# Designing a nanobody against an XRE family regulator

The target is an XRE family transcriptional regulator from Eubacterium, possibly a single domain of it.

Target sequence: MFYYNIKESGKRIKELRKAKGLTQEKLSEKIGISCQGLKMIECGINGARIDTFVYLAEVLDTTIDYLVLGRSCMVIDDE

The site combines helical residues, including hydrophobic L16, A19, Y66 and M74 and charged R12, E15, K20 and R71, with a loop carrying D61, T62 and T63.

Starting nanobody: QVQLVESGGGLVQPGRSLRLSCAASGYSIRYDPLAWYRQAPGKQRELVASIGVSGSATYADSVKGRFTISRDNGKNTVYLQMNSLKPEDTAVYYCNVIGSDYWGQGTQVTVSS

The two are predicted to dock like this:
Amino acid sequence: MFYYNIKESGKRIKELRKAKGLTQEKLSEKIGISCQGLKMIECGINGARIDTFVYLAEVLDTTIDYLVLGRSCMVIDDE
Amino acid sequence: QVQLVESGGGLVQPGRSLRLSCAASGYSIRYDPLAWYRQAPGKQRELVASIGVSGSATYADSVKGRFTISRDNGKNTVYLQMNSLKPEDTAVYYCNVIGSDYWGQGTQVTVSS
């Protein structure tokens, strides 16, 4: 079952940011939100807005689907 | 079932090269961000290189200019080309879908004269 798990989504954002060598300050600047706002998203306290996900996917070279759900669209193991 | 299997490790002399492979099965990596990590004895696991969905790559400072990450979605495989190996590159190398619980068992790389 696919659902938006705010805590797991925040973990994926954090790990992708770290894998790109970006600080929270630099990533928040690139996506146009406050550094505190990004911290709250990564910690799973707040969900991200849809427009924030659009910018995150672009900057982190990933998909909105992966950031939100963590699922590759080619995953077959749950049949 | 989903599996990530690393291979290509071994014992080599300083200055030599190795190419690591991570083959995925039961899971398509085409749309996922991927990374290589390594863990040396007594140290924390550290990021070595990452590659995004479009192929953009990022490297740890300690490996820049020596290592190259790449992906072949047709073979469902990610690679790490390691050139000019140094003793400090000795570690178990793991591949991972970034931010997930999908990890391989690791492949040992030992660089020793």
């Amino acid at each position: 079952m696919f659902y938006y798990n705010i805590k797991e989504s925040g973990k994926r954002i954090k790990e992708l940011r770290k894998a790109k060598g970006l600080t929270q300050e630099k990533l928040s600047e690139k996506i146009g939100i406050s550094c505190q706002g990004l911290k709250m998203i990564e910690c799973g306290i707040n969900g991200a807005r849809i427009d924030t996900f659009v910018y995150l996917a672009e900057v982190l070279d990933t998909t909105i689907d992966y950031l939100v759900l963590g699922r590759s669209c080619m995953v077959i193991d749950d049949e | 079932q989903v599996q990530l299997v690393e291979s290509g490790g071994g014992l080599v002399q300083p200055g030599r090269s190795l190419r690591l492979s991570c083959a995925a099965s039961g899971y398509s990596i085409r749309y996922d961000p991927l990374a290589w990590y390594r863990q040396a004895p007594g140290k924390q696991r550290e990021l070595v290189a990452s590659i995004g969905v479009s192929g953009s790559a990022t490297y740890a400072d300690s490996v820049k200019g020596r290592f190259t990450i790449s992906r072949d979605n047709g073979k469902n495989t990610v690679y790490l080309q390691m050139n000019s190996l140094k003793p400090e590159d000795t570690a178990v190398y793991y591949c991972n879908v970034i931010g997930s619980d999908y990890w391989g068992q690791g492949t040992q790389v030992t660089v020793s004269s």

Both chains are numbered sequentially, without an antibody scheme. All structures and outcomes here are computed predictions, untested by experiment.

Initially, the binder's CDR1 loop rests on target L16, Y66 and C73, CDR2 hydrogen-bonds to target A19, K20 and D61, and CDR3 meets target E15, L16, A19 and Y66. Each trial edits the reference, meaning the best design so far, and only improvements are carried forward.

## Trial 1: P33->S and S54->Q

Predicted binding is far weaker. In the reference, P33 lies against target L16 and Y66, while S54 hydrogen-bonds to target D61. The variant has no reliable placement, so lost hydrophobic packing and an overlong hydrogen-bond donor are only possible explanations.

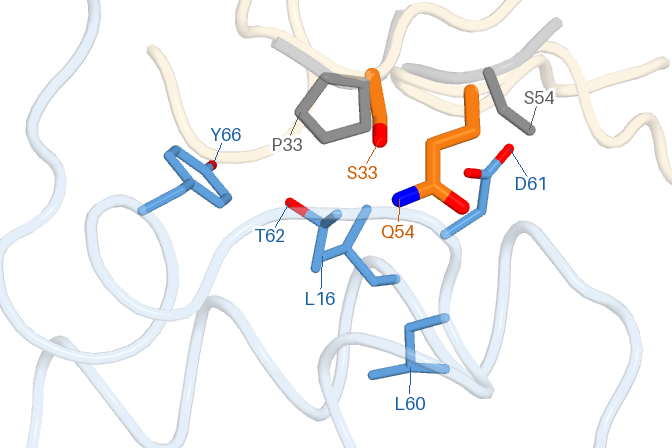
P33->S and S54->Q near target L16, D61 and Y66, with old side chains gray, new ones orange and target residues blue. In every panel, a dashed line is a polar contact in that particular model; the text follows the consensus of the predictions, so the two can differ.

## Trial 2: D32->Y, L34->M and V53->I

These edits are predicted to boost binding, and all three enter the reference. In CDR1, Y32 keeps aspartate's contact with target Y66 and also reaches target R71 and S72. I53 retains the hold on target D61 and T62, adding a backbone hydrogen bond, while position 34 still makes no lasting contact. The larger aromatic surface may help outweigh the loss of binder S56's hydrogen bonds, though no edit is isolated.

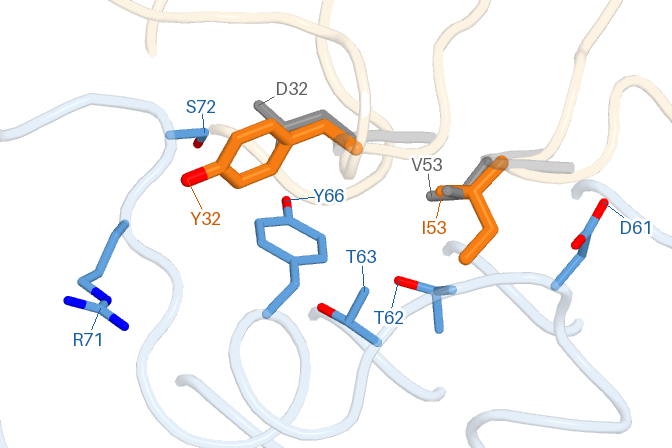
V53->I and D32->Y with target D61, T62, Y66, R71 and S72.

## Trial 3: G26->M, V97->E and G99->D

The combination is predicted to impair binding severely. Beforehand, G26 grazes target V75, V97 rests on target Y66 and S72, and G99 skims target R12, E15 and Y66. No dependable complex emerges; two new CDR3 carboxylates may be costly to bury.

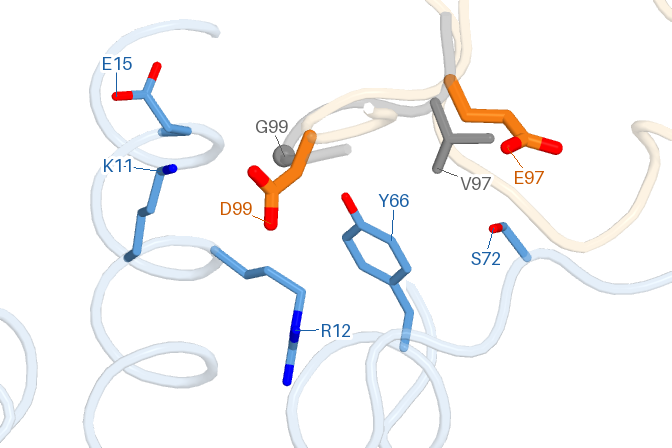
G99->D and V97->E beside target R12, E15, Y66 and S72.

## Trial 4: S28->E and I98->V

Predicted binding is stronger, and this pair joins the reference. The smaller V98 gives up target E15 but keeps target L16, A19 and the backbone hydrogen bond to Y66. Position 28 has no stable contact either way. Binder Y27 and Y32 now meet target M74, with Y32 leaving target R71 and S72. Valine may let the loops settle differently, but E28 could also contribute.

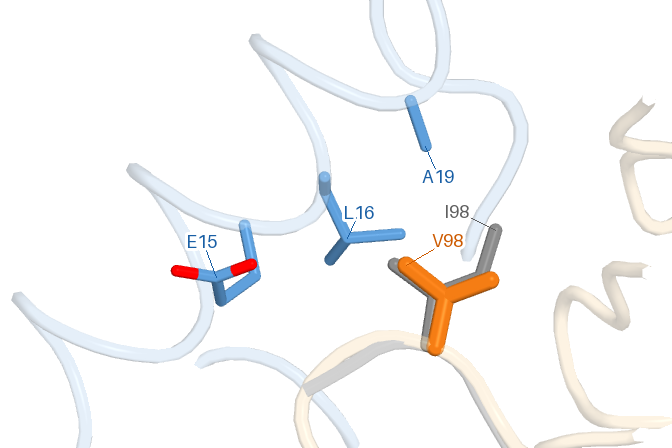
I98->V against target E15, L16 and A19.

## Trial 5: Y32->M, G52->N and S56->W

Together these are predicted to diminish binding greatly. The edits replace a ring lying on target Y66 and M74, a glycine close to target D61, and a hydroxyl bonded to target K20. The variant cannot be placed confidently, but crowding in CDR2 is plausible.

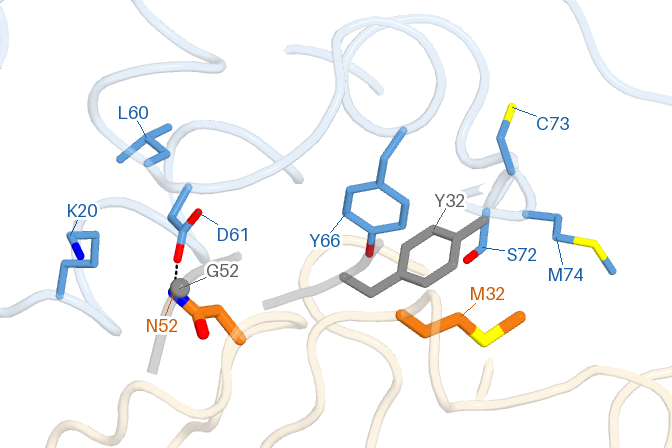
Y32->M and G52->N among target K20, D61, Y66 and M74.

## Trial 6: G26->L and T58->I

Predicted binding is much weaker. L26 remains peripheral, and I58 touches target K20 as threonine did. Elsewhere, binder Y27 and Y32 lose target M74, and S50 loses its packing against target A19. Other contacts form, however, so the size of the drop is not well explained.

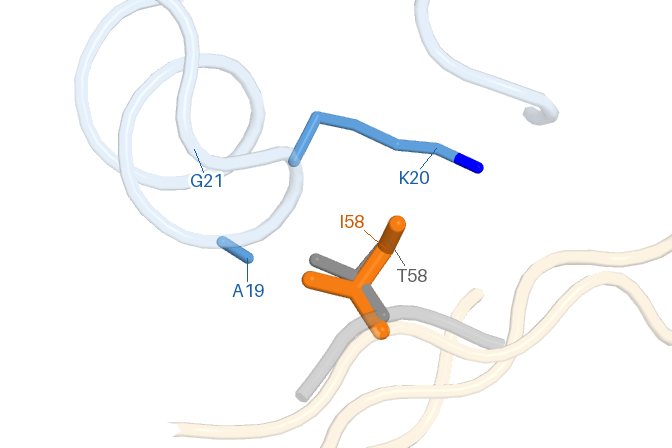
T58->I beside target A19, K20 and G21.

## Trial 7: P33->S and G52->L

This pair is predicted to impair binding sharply, leaving no trustworthy pose. Serine removes the proline ring from target L16, T62 and Y66, while leucine adds bulk beside target D61. Either could be responsible.

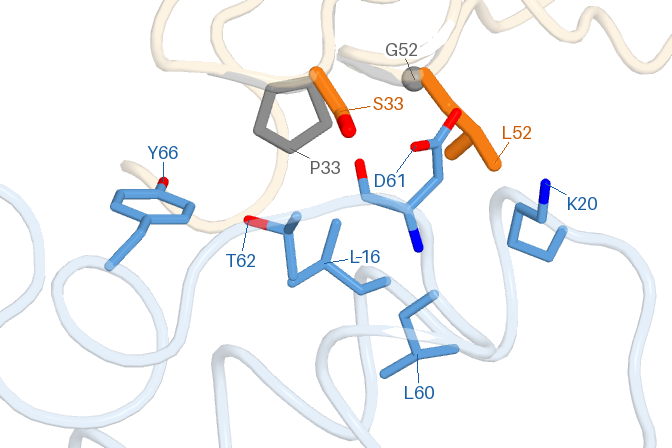
P33->S and G52->L overlaid on the reference pose, near target L16, D61, T62 and Y66.

## Trial 8: P33->V and A57->I

Predicted binding is about the same, so the reference stands. V33 keeps target L16 and T62 but loses target Y66, and position 57 has no steady contact before or after. A small hydrophobic side chain apparently can stand in for proline.

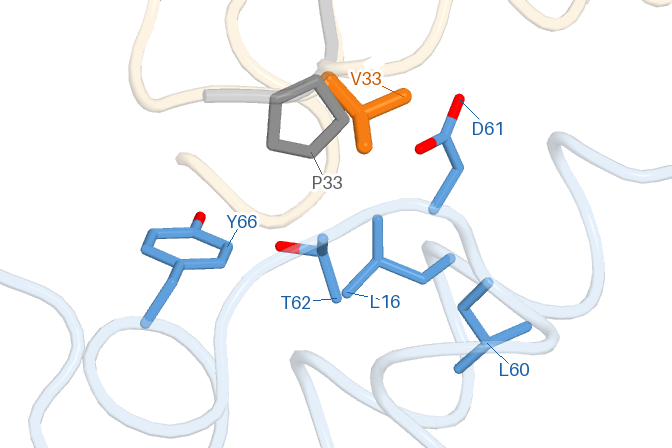
P33->V with target L16, T62 and Y66.

## Trial 9: Y27->D, S54->P and V97->L

Binding is predicted to be far weaker. Y27 and V97 both lean on target M74 in the reference, and S54 bonds to target D61 through side chain and backbone. Proline has neither a hydroxyl nor a backbone NH, a likely handicap, although the variant's position is unresolved.

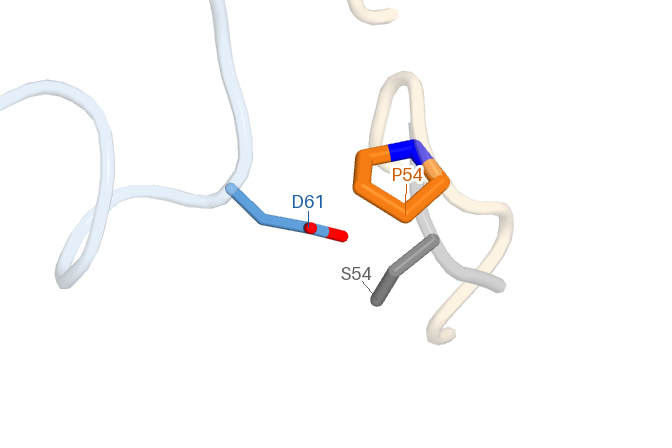
S54->P next to target D61.

## Trial 10: Y31->H and P33->V

These CDR1 edits leave predicted binding essentially unchanged and are not kept. Either ring at 31 only brushes target T63. V33 again holds target L16 and T62, suggesting that proline's contact with target Y66 is dispensable.

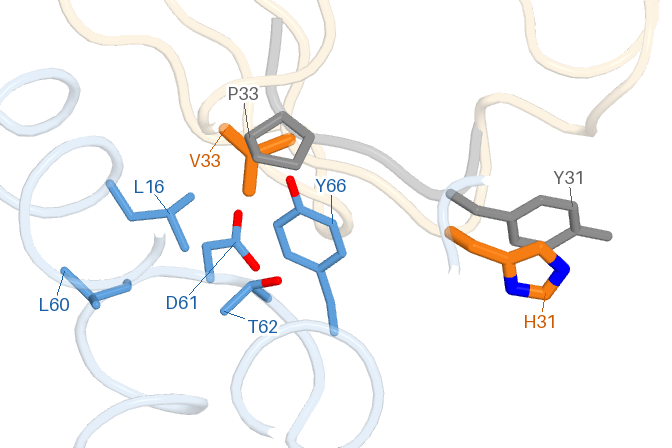
P33->V and Y31->H near target L16, T62 and Y66.

## Trial 11: G52->H, S56->H and S100->M

The trio is predicted to diminish binding markedly. Three small residues grow: G52 near target D61, S56 bonded to target K20, and S100 at the edge of target Y66. With no reliable complex to inspect, lack of room remains an inference.

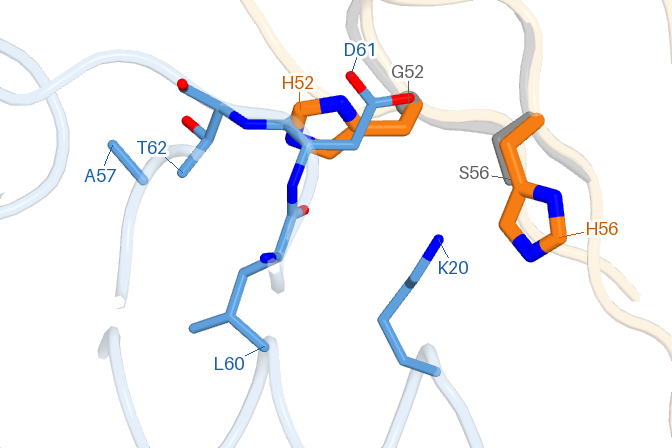
S56->H and G52->H laid onto the reference pose, beside target K20 and D61.

## Trial 12: G52->L, S54->G and Y102->F

Predicted binding falls steeply, and no clear pose remains. Beside target D61, position 52 gains bulk and position 54 loses its hydroxyl. CDR3's Y102, which rests on target R71 and M74, also loses a hydroxyl. These effects cannot be separated.

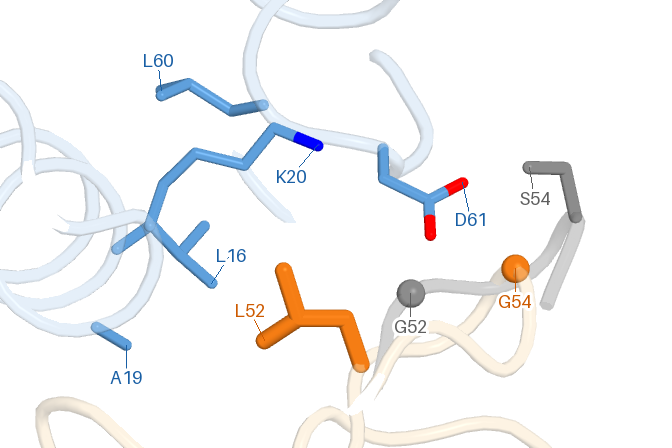
G52->L and S54->G with target K20, L60 and D61.

## Trial 13: Y32->L, M34->L and I53->V

Predicted binding holds level, and the reference stays. L32 keeps target Y66 and meets S72, giving up target M74 and the hydrogen bond to target C73's backbone. V53 reproduces isoleucine's contacts, and position 34 stays off the interface. Tyrosine at 32 therefore seems replaceable.

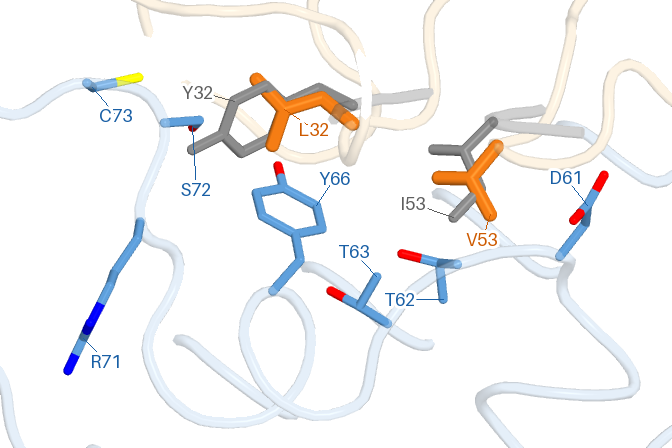
I53->V and Y32->L near target D61, T62, Y66, S72 and C73.

## Trial 14: G26->P, S54->L and Y102->F

These edits are predicted to impair binding greatly. L54 keeps the backbone hydrogen bond to target D61 but offers its carboxylate hydrocarbon in place of a hydroxyl. F102 retains target M74 but loses R71, and P26 has no stable contact. Poorer partnering of the two charged target residues may explain the drop.

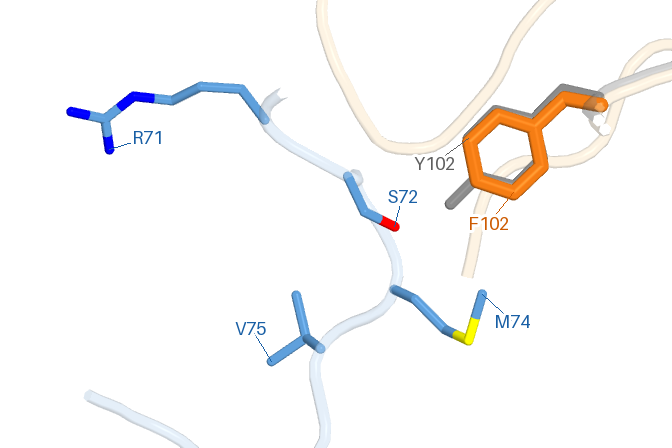
Y102->F beside target R71 and M74.

## Trial 15: G52->N and G99->Y

Far weaker binding is predicted, with no credible placement. Both glycines lightly touch the target, G52 at its D61 and G99 at its R12, E15 and Y66. Their small size or backbone flexibility may be what lets the loops approach.

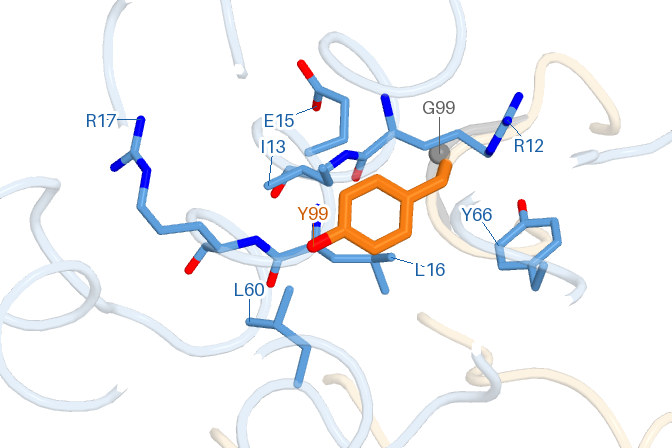
G99->Y superimposed on the reference pose, among target R12, E15, L16 and Y66.

## Trial 16: I53->K, S54->K and V98->I

This set is predicted to diminish binding severely, and the pose is uncertain. Lysines might seem suited to acidic target D61, but I53 and S54 engage it through close hydrogen bonds that long side chains could disturb. Isoleucine at 98 already fitted against target L16 and A19 earlier, making it a less likely cause.

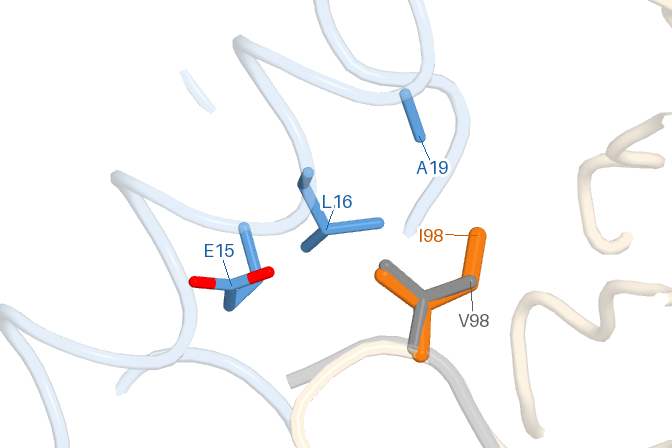
V98->I against target E15, L16 and A19.

## Trial 17: S56->F, V98->I and G99->P

Predicted binding is much weaker. Phenylalanine cannot make S56's hydrogen bond to target K20, and proline may distort CDR3 where V98's backbone bonds to target Y66. No dependable structure is available to confirm either idea.

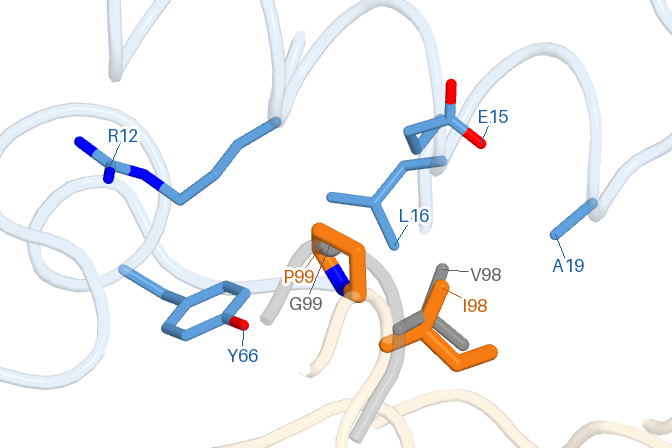
V98->I and G99->P with target R12, L16, A19 and Y66.

## Trial 18: Y32->L, G99->D and S100->A

The edits are predicted to impair binding. D99 gains a salt bridge to target R12, and CDR1 adds backbone bonds to target M74 and I76. However, V98 loses its bond to target Y66, L32 lacks the bond to target C73, and A100 no longer brushes the target. An attractive charge pair may not repay disruption nearby.

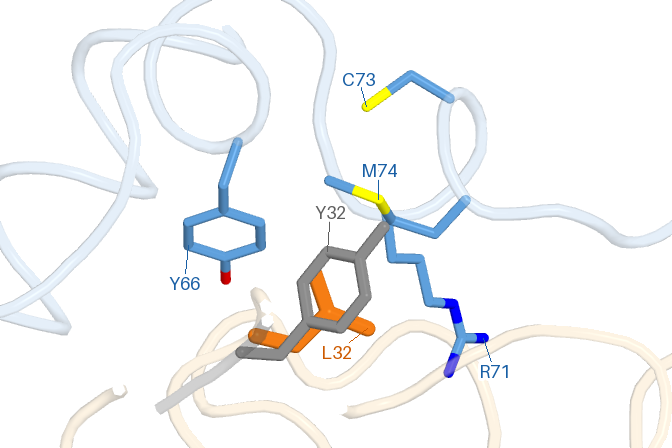
Y32->L among target Y66, R71, C73 and M74.

## Trial 19: G52->P and S54->G

Predicted binding is far weaker, without a convincing pose. Proline restricts the backbone near target D61, and glycine removes the hydroxyl bonded to it. Both could unsettle CDR2.

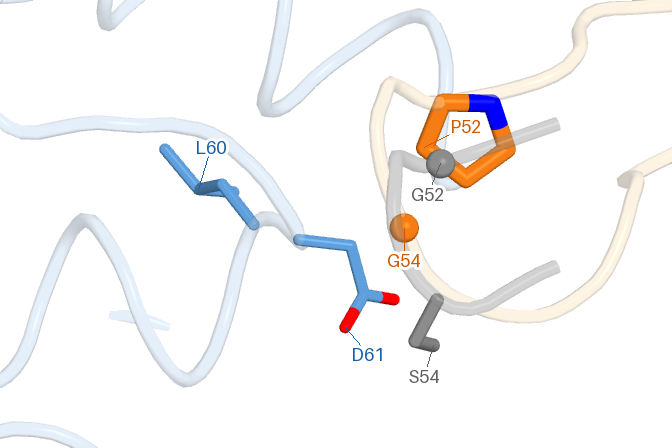
S54->G and G52->P beside target L60 and D61.

## The final design

The best design comes from trial 4 and carries S28->E, D32->Y, L34->M, V53->I and I98->V. Its predicted binding is far stronger than the starting nanobody's, although the modelled interface is only moderately confident.

Final sequence: QVQLVESGGGLVQPGRSLRLSCAASGYEIRYYPMAWYRQAPGKQRELVASIGISGSATYADSVKGRFTISRDNGKNTVYLQMNSLKPEDTAVYYCNVVGSDYWGQGTQVTVSS

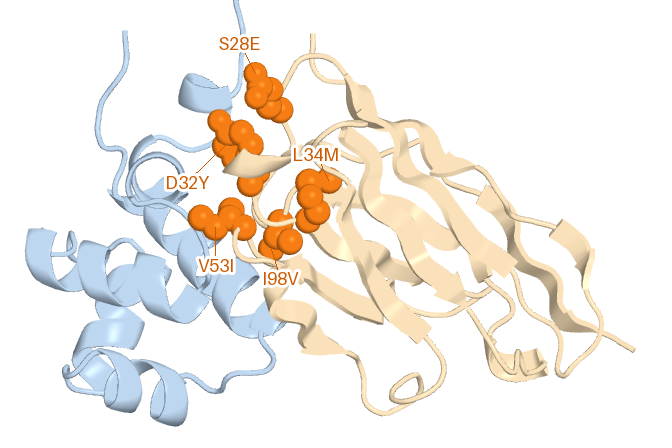
The final complex, with the target pale blue, the binder pale orange and side chains that differ from the start as orange spheres.

## What this target wants from a binder

The predictions favor a compact CDR2 around target D61 and K20: glycine at 52, isoleucine or valine at 53, and serine at 54 and 56. Binder L47 and S50 meet target A19, and T58 meets target K20.

Against target L16, they favor modest hydrophobic side chains, with proline or valine at 33 and valine at 98, whose backbone bonds to target Y66. Tyrosine or leucine at 32 covers that same ring. Binder Y27, V97 and Y102 gather around target M74, while D101 pairs with target R71.

The predictions discourage replacing G52, S54 or G99, putting serine at 33, or adding a ring at 56. Variants changing 26, 27, 58, 97 or 102 also fare poorly. Every trial combines edits, so these warnings are firmest at 52 and 54, where many different replacements accompany large predicted losses.